Researcher: An isoleucine beside a cluster of glutamates marks this site on the ATP-cone domain of NrdR, a transcriptional repressor from Kosmotoga olearia.

The target is: IFVVKKGGQRERFDRNKVLNGILKACEKRPVSIEEIENMSSEIEQEVLRSGKAEISSKEIGEMVMEKLKRKDRVAYVRFASVYKEFRDLDH

The starting antibody Fv is: VH: QVQLVQSGAEVKKPGSSVKVSCKASGYTFTTSSISWVRQAPGQGLEYLGYIILKYGVANYNDKFKGRVTITADKSTSTAYMELSSLRSEDTAVYYCARIIYRPGRPDKDVWGQGTMVTVSS VL: DVVMTQSPLSLPVTLGQPASISCRSSQSLLDSDGNLLLYWFQQRPGQSPRRLIYKASNRDSGVPDRFSGSGSGTDFTLKISRVEAEDVGVYYCMQSVTSMETFGQGTKLEIK

Here is the predicted structure of the unmutated complex.
Amino acid sequence: IFVVKKGGQRERFDRNKVLNGILKACEKRPVSIEEIENMSSEIEQEVLRSGKAEISSKEIGEMVMEKLKRKDRVAYVRFASVYKEFRDLDH
Amino acid sequence: QVQLVQSGAEVKKPGSSVKVSCKASGYTFTTSSISWVRQAPGQGLEYLGYIILKYGVANYNDKFKGRVTITADKSTSTAYMELSSLRSEDTAVYYCARIIYRPGRPDKDVWGQGTMVTVSS
Amino acid sequence: DVVMTQSPLSLPVTLGQPASISCRSSQSLLDSDGNLLLYWFQQRPGQSPRRLIYKASNRDSGVPDRFSGSGSGTDFTLKISRVEAEDVGVYYCMQSVTSMETFGQGTKLEIK
């Protein structure tokens, strides 16, 4: 499955990028590595269940923010502040 | 059986680097994380960091000021810990271990035998 | 960082008597699913450590039932109901509530 960035560029869905983004957002927060892995796995499963060959980086970012919002508000805010970079926001 | 086997003891000079290997056998390497823990002579356990093998992602204790690097080679089922800019206080036994509990896999923890690293001038 | 404080640091015990080791964390170890993310390890002299207890109160397979863990929030206890000679060693608590685990200082258990 491919991720379509804002500029139309495509790259393979990389679960490592999702995990790294969540891990960075949760640095020093009371969010365990088990919880971080579970969030990443759930997002991967949602992507696979969509049945789509392509998914936008915006959609993935929104999935991450939804998971973090339910787990830890500080981690959510951290991720949201760099949300544009995660989506590869350049024009 | 499930084993973690570490490389042999090392004697190093201050300022150099050491790379300790940890070869896994008897289980599927990528289904777990490998932790690195050290113990200075007569002291307690100190957590260095871990690698999440499914993702190839490592996380590190800030105390080591970016001196530690944890990697893995899936083809040889081997994890590595490299500590740079060695100091005398880095003299310790270094362990690799599979110790973090995962639901659905109530496996026993597994520890390597430890690798003594001596830093002396 | 989550600071883990153990007491006592040295614990001489008469063979056959109970022993109790305390571990206090600088913040709650409760996760959003209601799990207490606290582990106990034993290190016998000259050996690698081994895990005794995971998630505060769950005994690992092969750990004798004389070992038990309990606690809530920030205060945790490892109990040995009847100390045996093989229990000599150093005991460590470890938190996993954050993505970077930390150990307590250790409690050295000795037979007096």

Modeller: All structures and outcomes here come from a structural model, so they are plausible but untested. Numbering is sequential along each chain. Antibody residues carry a heavy-chain or light-chain label; the rest are the target's.

Researcher: What does light-chain V to L at position 97 do?

Modeller: This CDR-L3 valine rests against P30 and makes backbone hydrogen bonds with V31 and S32. The mutant is predicted to bind far more weakly. Leucine keeps those contacts, and heavy-chain N59 leaves L23, which hardly explains so large a loss.

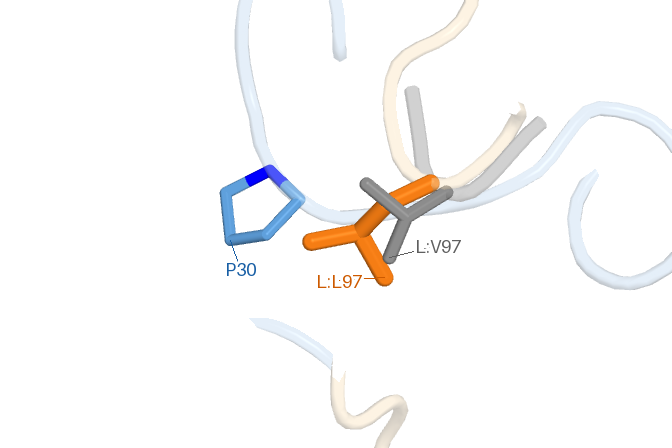
Light-chain V to L at position 97 near P30, with old side chain gray, new orange and target blue. These views use one predicted model apiece and draw its polar contacts as dashes; some don't hold up in repeat predictions, and the text doesn't count them.

Researcher: And light-chain T to Y at position 98?

Modeller: Threonine only grazes K28 through I33. The change is expected to hurt. Tyrosine lies against K28, R29 and P30, so the contacts leave the loss unexplained.

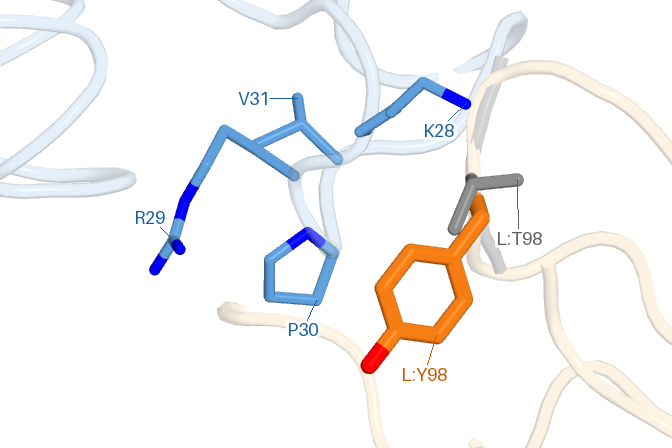
Light-chain T to Y at position 98, with target K28 through V31.

Researcher: What about heavy-chain Y to F at position 50 and V to N at position 57, with light-chain E to F at position 101?

Modeller: In CDR-H2, the tyrosine touches I33 and the valine L19 and N20; the glutamate skims I33. Predicted binding is weaker. Both phenylalanines meet I33 and asparagine hydrogen-bonds to N20, but neighbouring CDR-H2 residues lose packing against R15 and N16, which may be the cost.

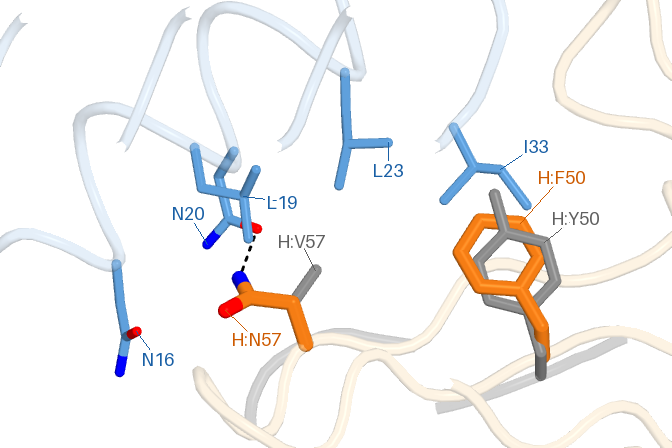
Heavy-chain V to N at position 57 and Y to F at position 50, with target L19, N20 and I33.

Researcher: Heavy-chain V to Q at position 57, with light-chain S to W at position 32?

Modeller: The valine covers L19 and N20, while the CDR-L1 serine hydrogen-bonds to E35 and K71. This pair is expected to hurt badly. The antibody cannot be placed reliably, so the cause is unclear.

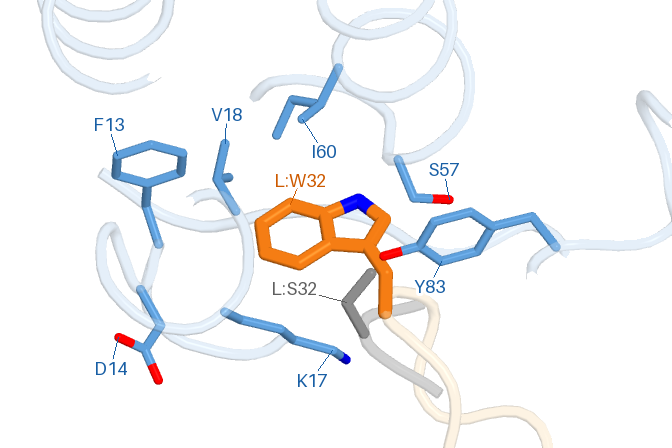
Light-chain S to W at position 32, with the old binder overlaid on the new pose, near target F13, K17 and Y83.

Researcher: Heavy-chain V to F at position 57 and N to I at position 59?

Modeller: The valine meets L19 and N20, the asparagine L23. The mutant is predicted to bind more weakly. Phenylalanine adds L23 and isoleucine adds I33, but heavy-chain D62 loses its salt bridge to K28, perhaps because the added bulk shifts the antibody.

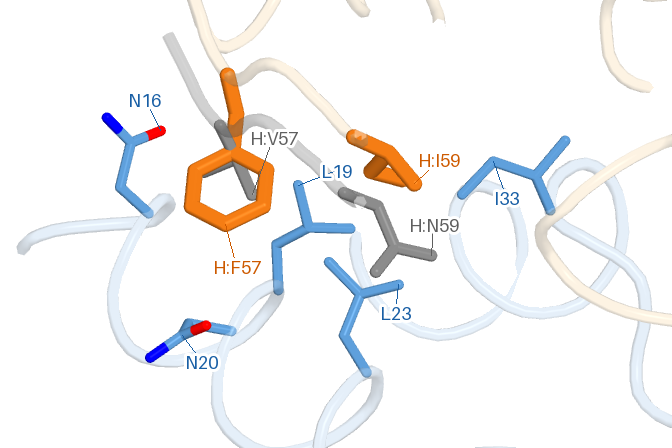
Heavy-chain V to F at position 57 and N to I at position 59, with target L19, L23 and I33.

Researcher: How about heavy-chain K to L at position 54 and Y to H at position 55?

Modeller: Lysine lies against the similarly charged R15; tyrosine spans R15, N16, L19 and S40. Much weaker binding is predicted. Histidine keeps similar partners, but leucine hardly reaches the target, and CDR-L1 loses contacts with E35. Either change could be responsible.

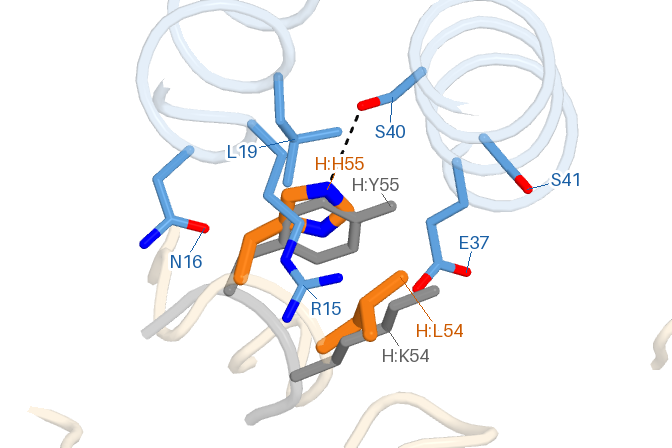
Heavy-chain Y to H at position 55 and K to L at position 54, with target R15, N16 and S40.

Researcher: Light-chain V to L at position 97, T to V at position 98 and S to M at position 99?

Modeller: The original valine touches P30, threonine brushes the same loop, and serine bonds backbone to backbone with V31. Predicted binding is about unchanged. The new valine meets K28 through P30, and methionine reaches L23, I33 and I36, possibly offsetting the leucine's cost.

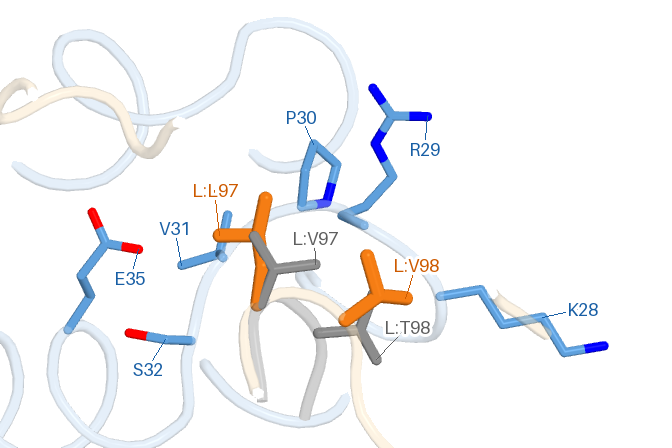
Light-chain V to L at position 97 and T to V at position 98, with target K28 through S32.

Researcher: Light-chain D to Y at position 31?

Modeller: This CDR-L1 aspartate sits against another acid, E35. The change is expected to help, and it joins the parent sequence. Tyrosine lies on target V31 and S32, hydrogen-bonding to the latter's side chain and backbone. Those contacts and reduced repulsion probably outweigh the lost salt bridge between light-chain D33 and target K71.

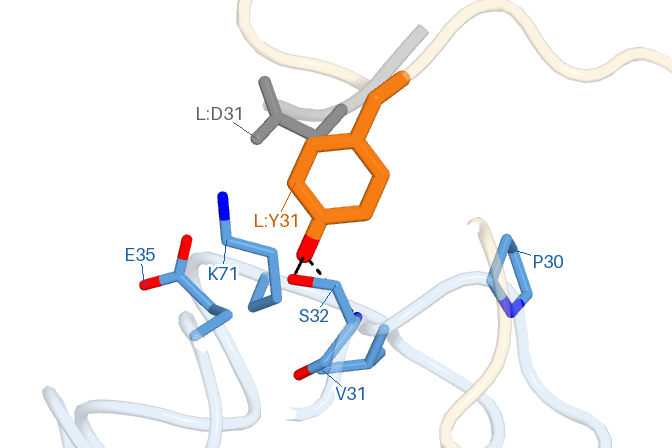
Light-chain D to Y at position 31, with target V31, S32 and E35.

Researcher: Heavy-chain V to T at position 57, with light-chain V to I at position 97?

Modeller: The first valine now touches N16, L19 and N20, the second P30 through S32. The mutant is predicted to bind far more weakly than the new parent sequence. Both changes are conservative, yet no dependable complex emerges to explain the loss.

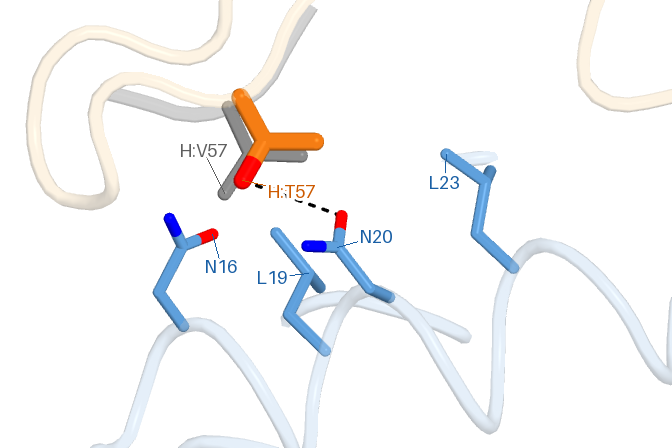
Heavy-chain V to T at position 57, with target N16, L19 and N20.

Researcher: Take heavy-chain I to F at position 52, K to Y at position 54 and V to K at position 57.

Modeller: Isoleucine touches L19, I33 and E37, lysine R15, and valine N16, L19 and N20. Together the changes are expected to hurt. Phenylalanine adds L23 and I36, while tyrosine hydrogen-bonds to E44 and the new lysine to N20. Losing the compact valine may outweigh these gains, though its effect is not isolated.

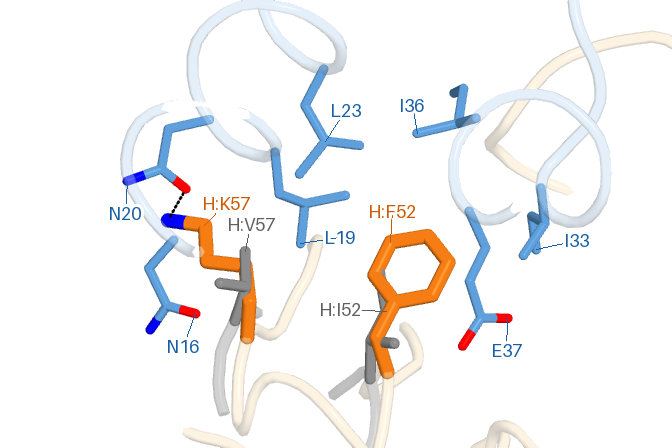
Heavy-chain I to F at position 52 and V to K at position 57, with target L19, L23 and I33.

Researcher: Heavy-chain V to K at position 57, with light-chain V to L at position 97?

Modeller: These valines contact the L19 helix and the P30 loop, respectively. Predicted binding falls sharply. There is no trustworthy pose to interpret, although the leucine alone is already expected to hurt.

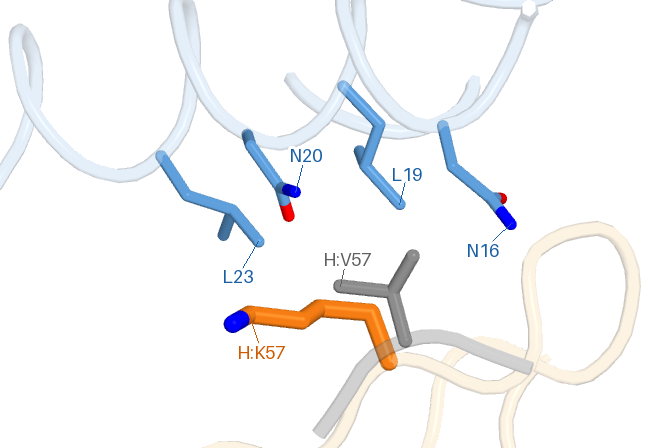
Heavy-chain V to K at position 57, with target L19, N20 and L23.

Researcher: Heavy-chain I to F at position 52, with light-chain S to Q at position 96?

Modeller: Isoleucine contacts L19, I33 and E37; serine scarcely reaches target S32. This mutant is predicted to bind more tightly and becomes the parent sequence. Phenylalanine adds L23, heavy-chain I100 meets I33, and heavy-chain K54 forms a salt bridge with E44. Glutamine stays peripheral, so the ring may be filling the hydrophobic patch better, but neither change appears alone.

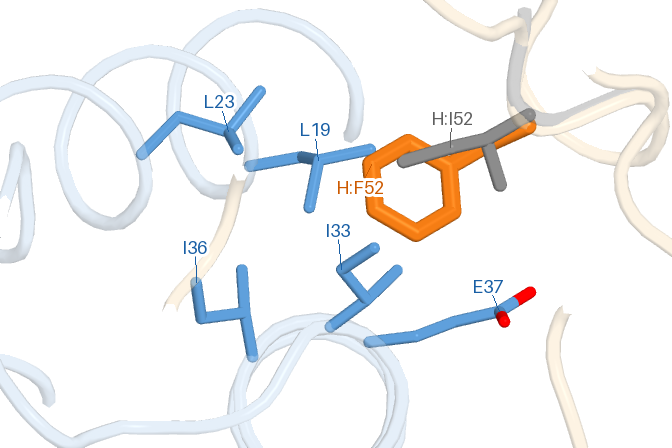
Heavy-chain I to F at position 52, with target L19, L23, I33 and E37.

Researcher: What happens with light-chain Y to D at position 31?

Modeller: Tyrosine holds target V31 and S32. The reversal is expected to hurt greatly. Aspartate gives up those contacts and returns negative charge beside E35, supporting the earlier interpretation.

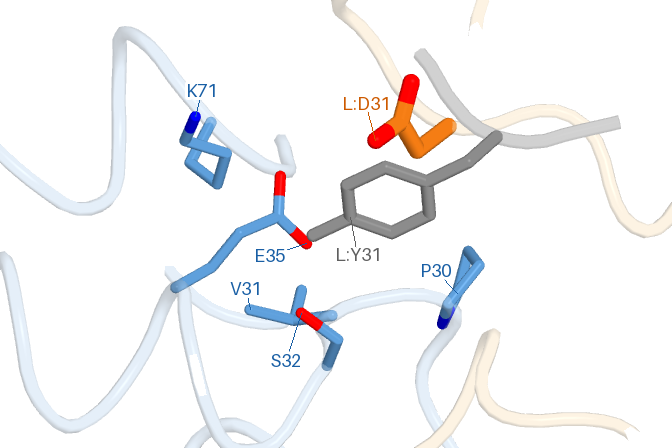
Light-chain Y to D at position 31, with target V31, S32 and E35.

Researcher: Heavy-chain Y to R at position 101?

Modeller: This CDR-H3 tyrosine just brushes E34. The change is expected to make little difference and is not kept. Arginine reaches I33 while heavy-chain I100 loses it, so gains and losses may cancel.

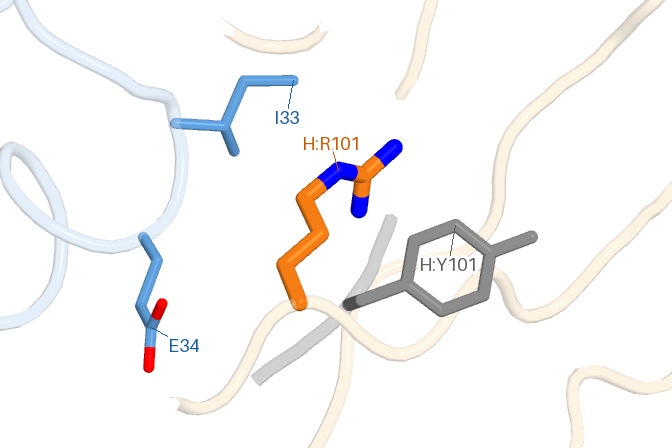
Heavy-chain Y to R at position 101, with target I33 and E34.

Researcher: And heavy-chain Y to K at position 101?

Modeller: Again the tyrosine only skims E34. This mutant is predicted to bind more weakly. Lysine makes equally little contact, and heavy-chain P103 comes away from E34, a possible cause.

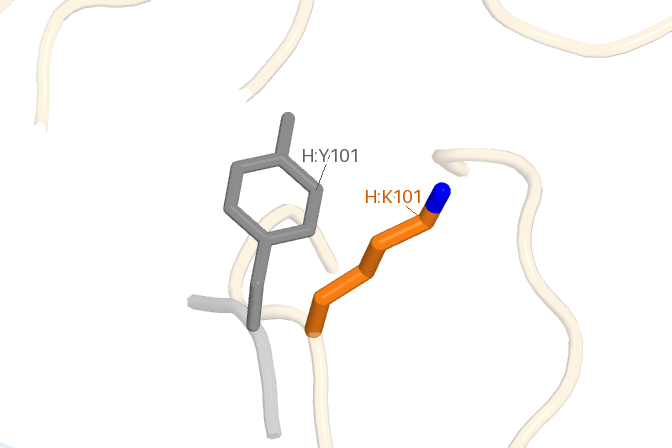
Heavy-chain Y to K at position 101, with no target residue near enough to draw.

Researcher: Heavy-chain S to T at position 33 and K to R at position 54, with light-chain E to H at position 101?

Modeller: The CDR-H1 serine grazes E37, lysine bonds to E44 and the R15 backbone, and glutamate rests on I33. Slightly tighter binding is predicted, and all three enter the parent sequence. Arginine keeps both bonds, histidine stays on I33, and threonine hardly touches it. Removing an acid near this acidic surface may help, but the contacts do not settle it.

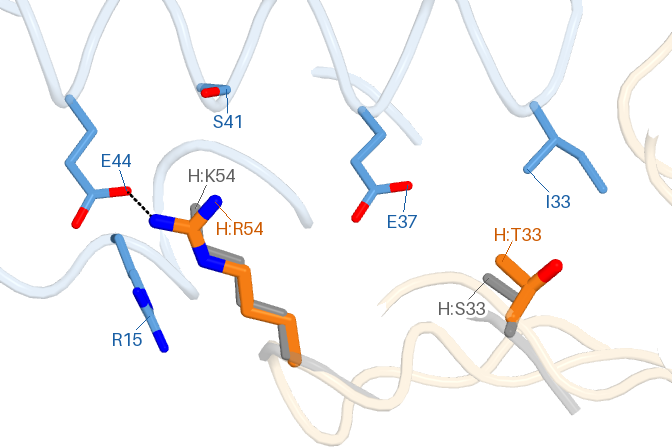
Heavy-chain K to R at position 54 and S to T at position 33, with target R15, I33 and E44.

Researcher: Which sequence is best overall?

Modeller: That mutant, which is predicted to bind far more tightly than the start, with a confidently modelled interface. It carries heavy-chain T33, F52 and R54, and light-chain Y31, Q96 and H101.

Its sequence is: VH: QVQLVQSGAEVKKPGSSVKVSCKASGYTFTTSTISWVRQAPGQGLEYLGYIFLRYGVANYNDKFKGRVTITADKSTSTAYMELSSLRSEDTAVYYCARIIYRPGRPDKDVWGQGTMVTVSS VL: DVVMTQSPLSLPVTLGQPASISCRSSQSLLYSDGNLLLYWFQQRPGQSPRRLIYKASNRDSGVPDRFSGSGSGTDFTLKISRVEAEDVGVYYCMQQVTSMHTFGQGTKLEIK

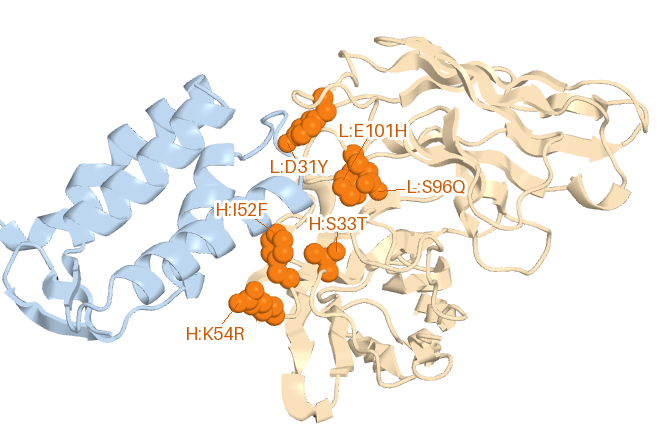
The whole final complex, target pale blue and binder pale orange, with side chains that differ from the start as orange spheres.

Researcher: What does this target want from a binder?

Modeller: The predictions favor aromatic and hydrophobic cover over target L19, L23 and I33, supplied by heavy-chain Y50, F52, Y55, V57 and I100. Around that patch they favor paired charges: heavy-chain R54 with E44, heavy-chain R102 with E37, and heavy-chain D62 with K28. Along the target loop from P30 to S32, they favor the hydrogen-bonding ring of light-chain Y31 and the compact light-chain V97.

They argue against aspartate at light-chain position 31, tyrosine at light-chain 98, leucine alone at light-chain 97, and lysine at heavy-chain 101. Every mutant replacing heavy-chain V57 is also predicted to bind more weakly, though each carries other changes, so a small hydrophobic valine is the safer choice there.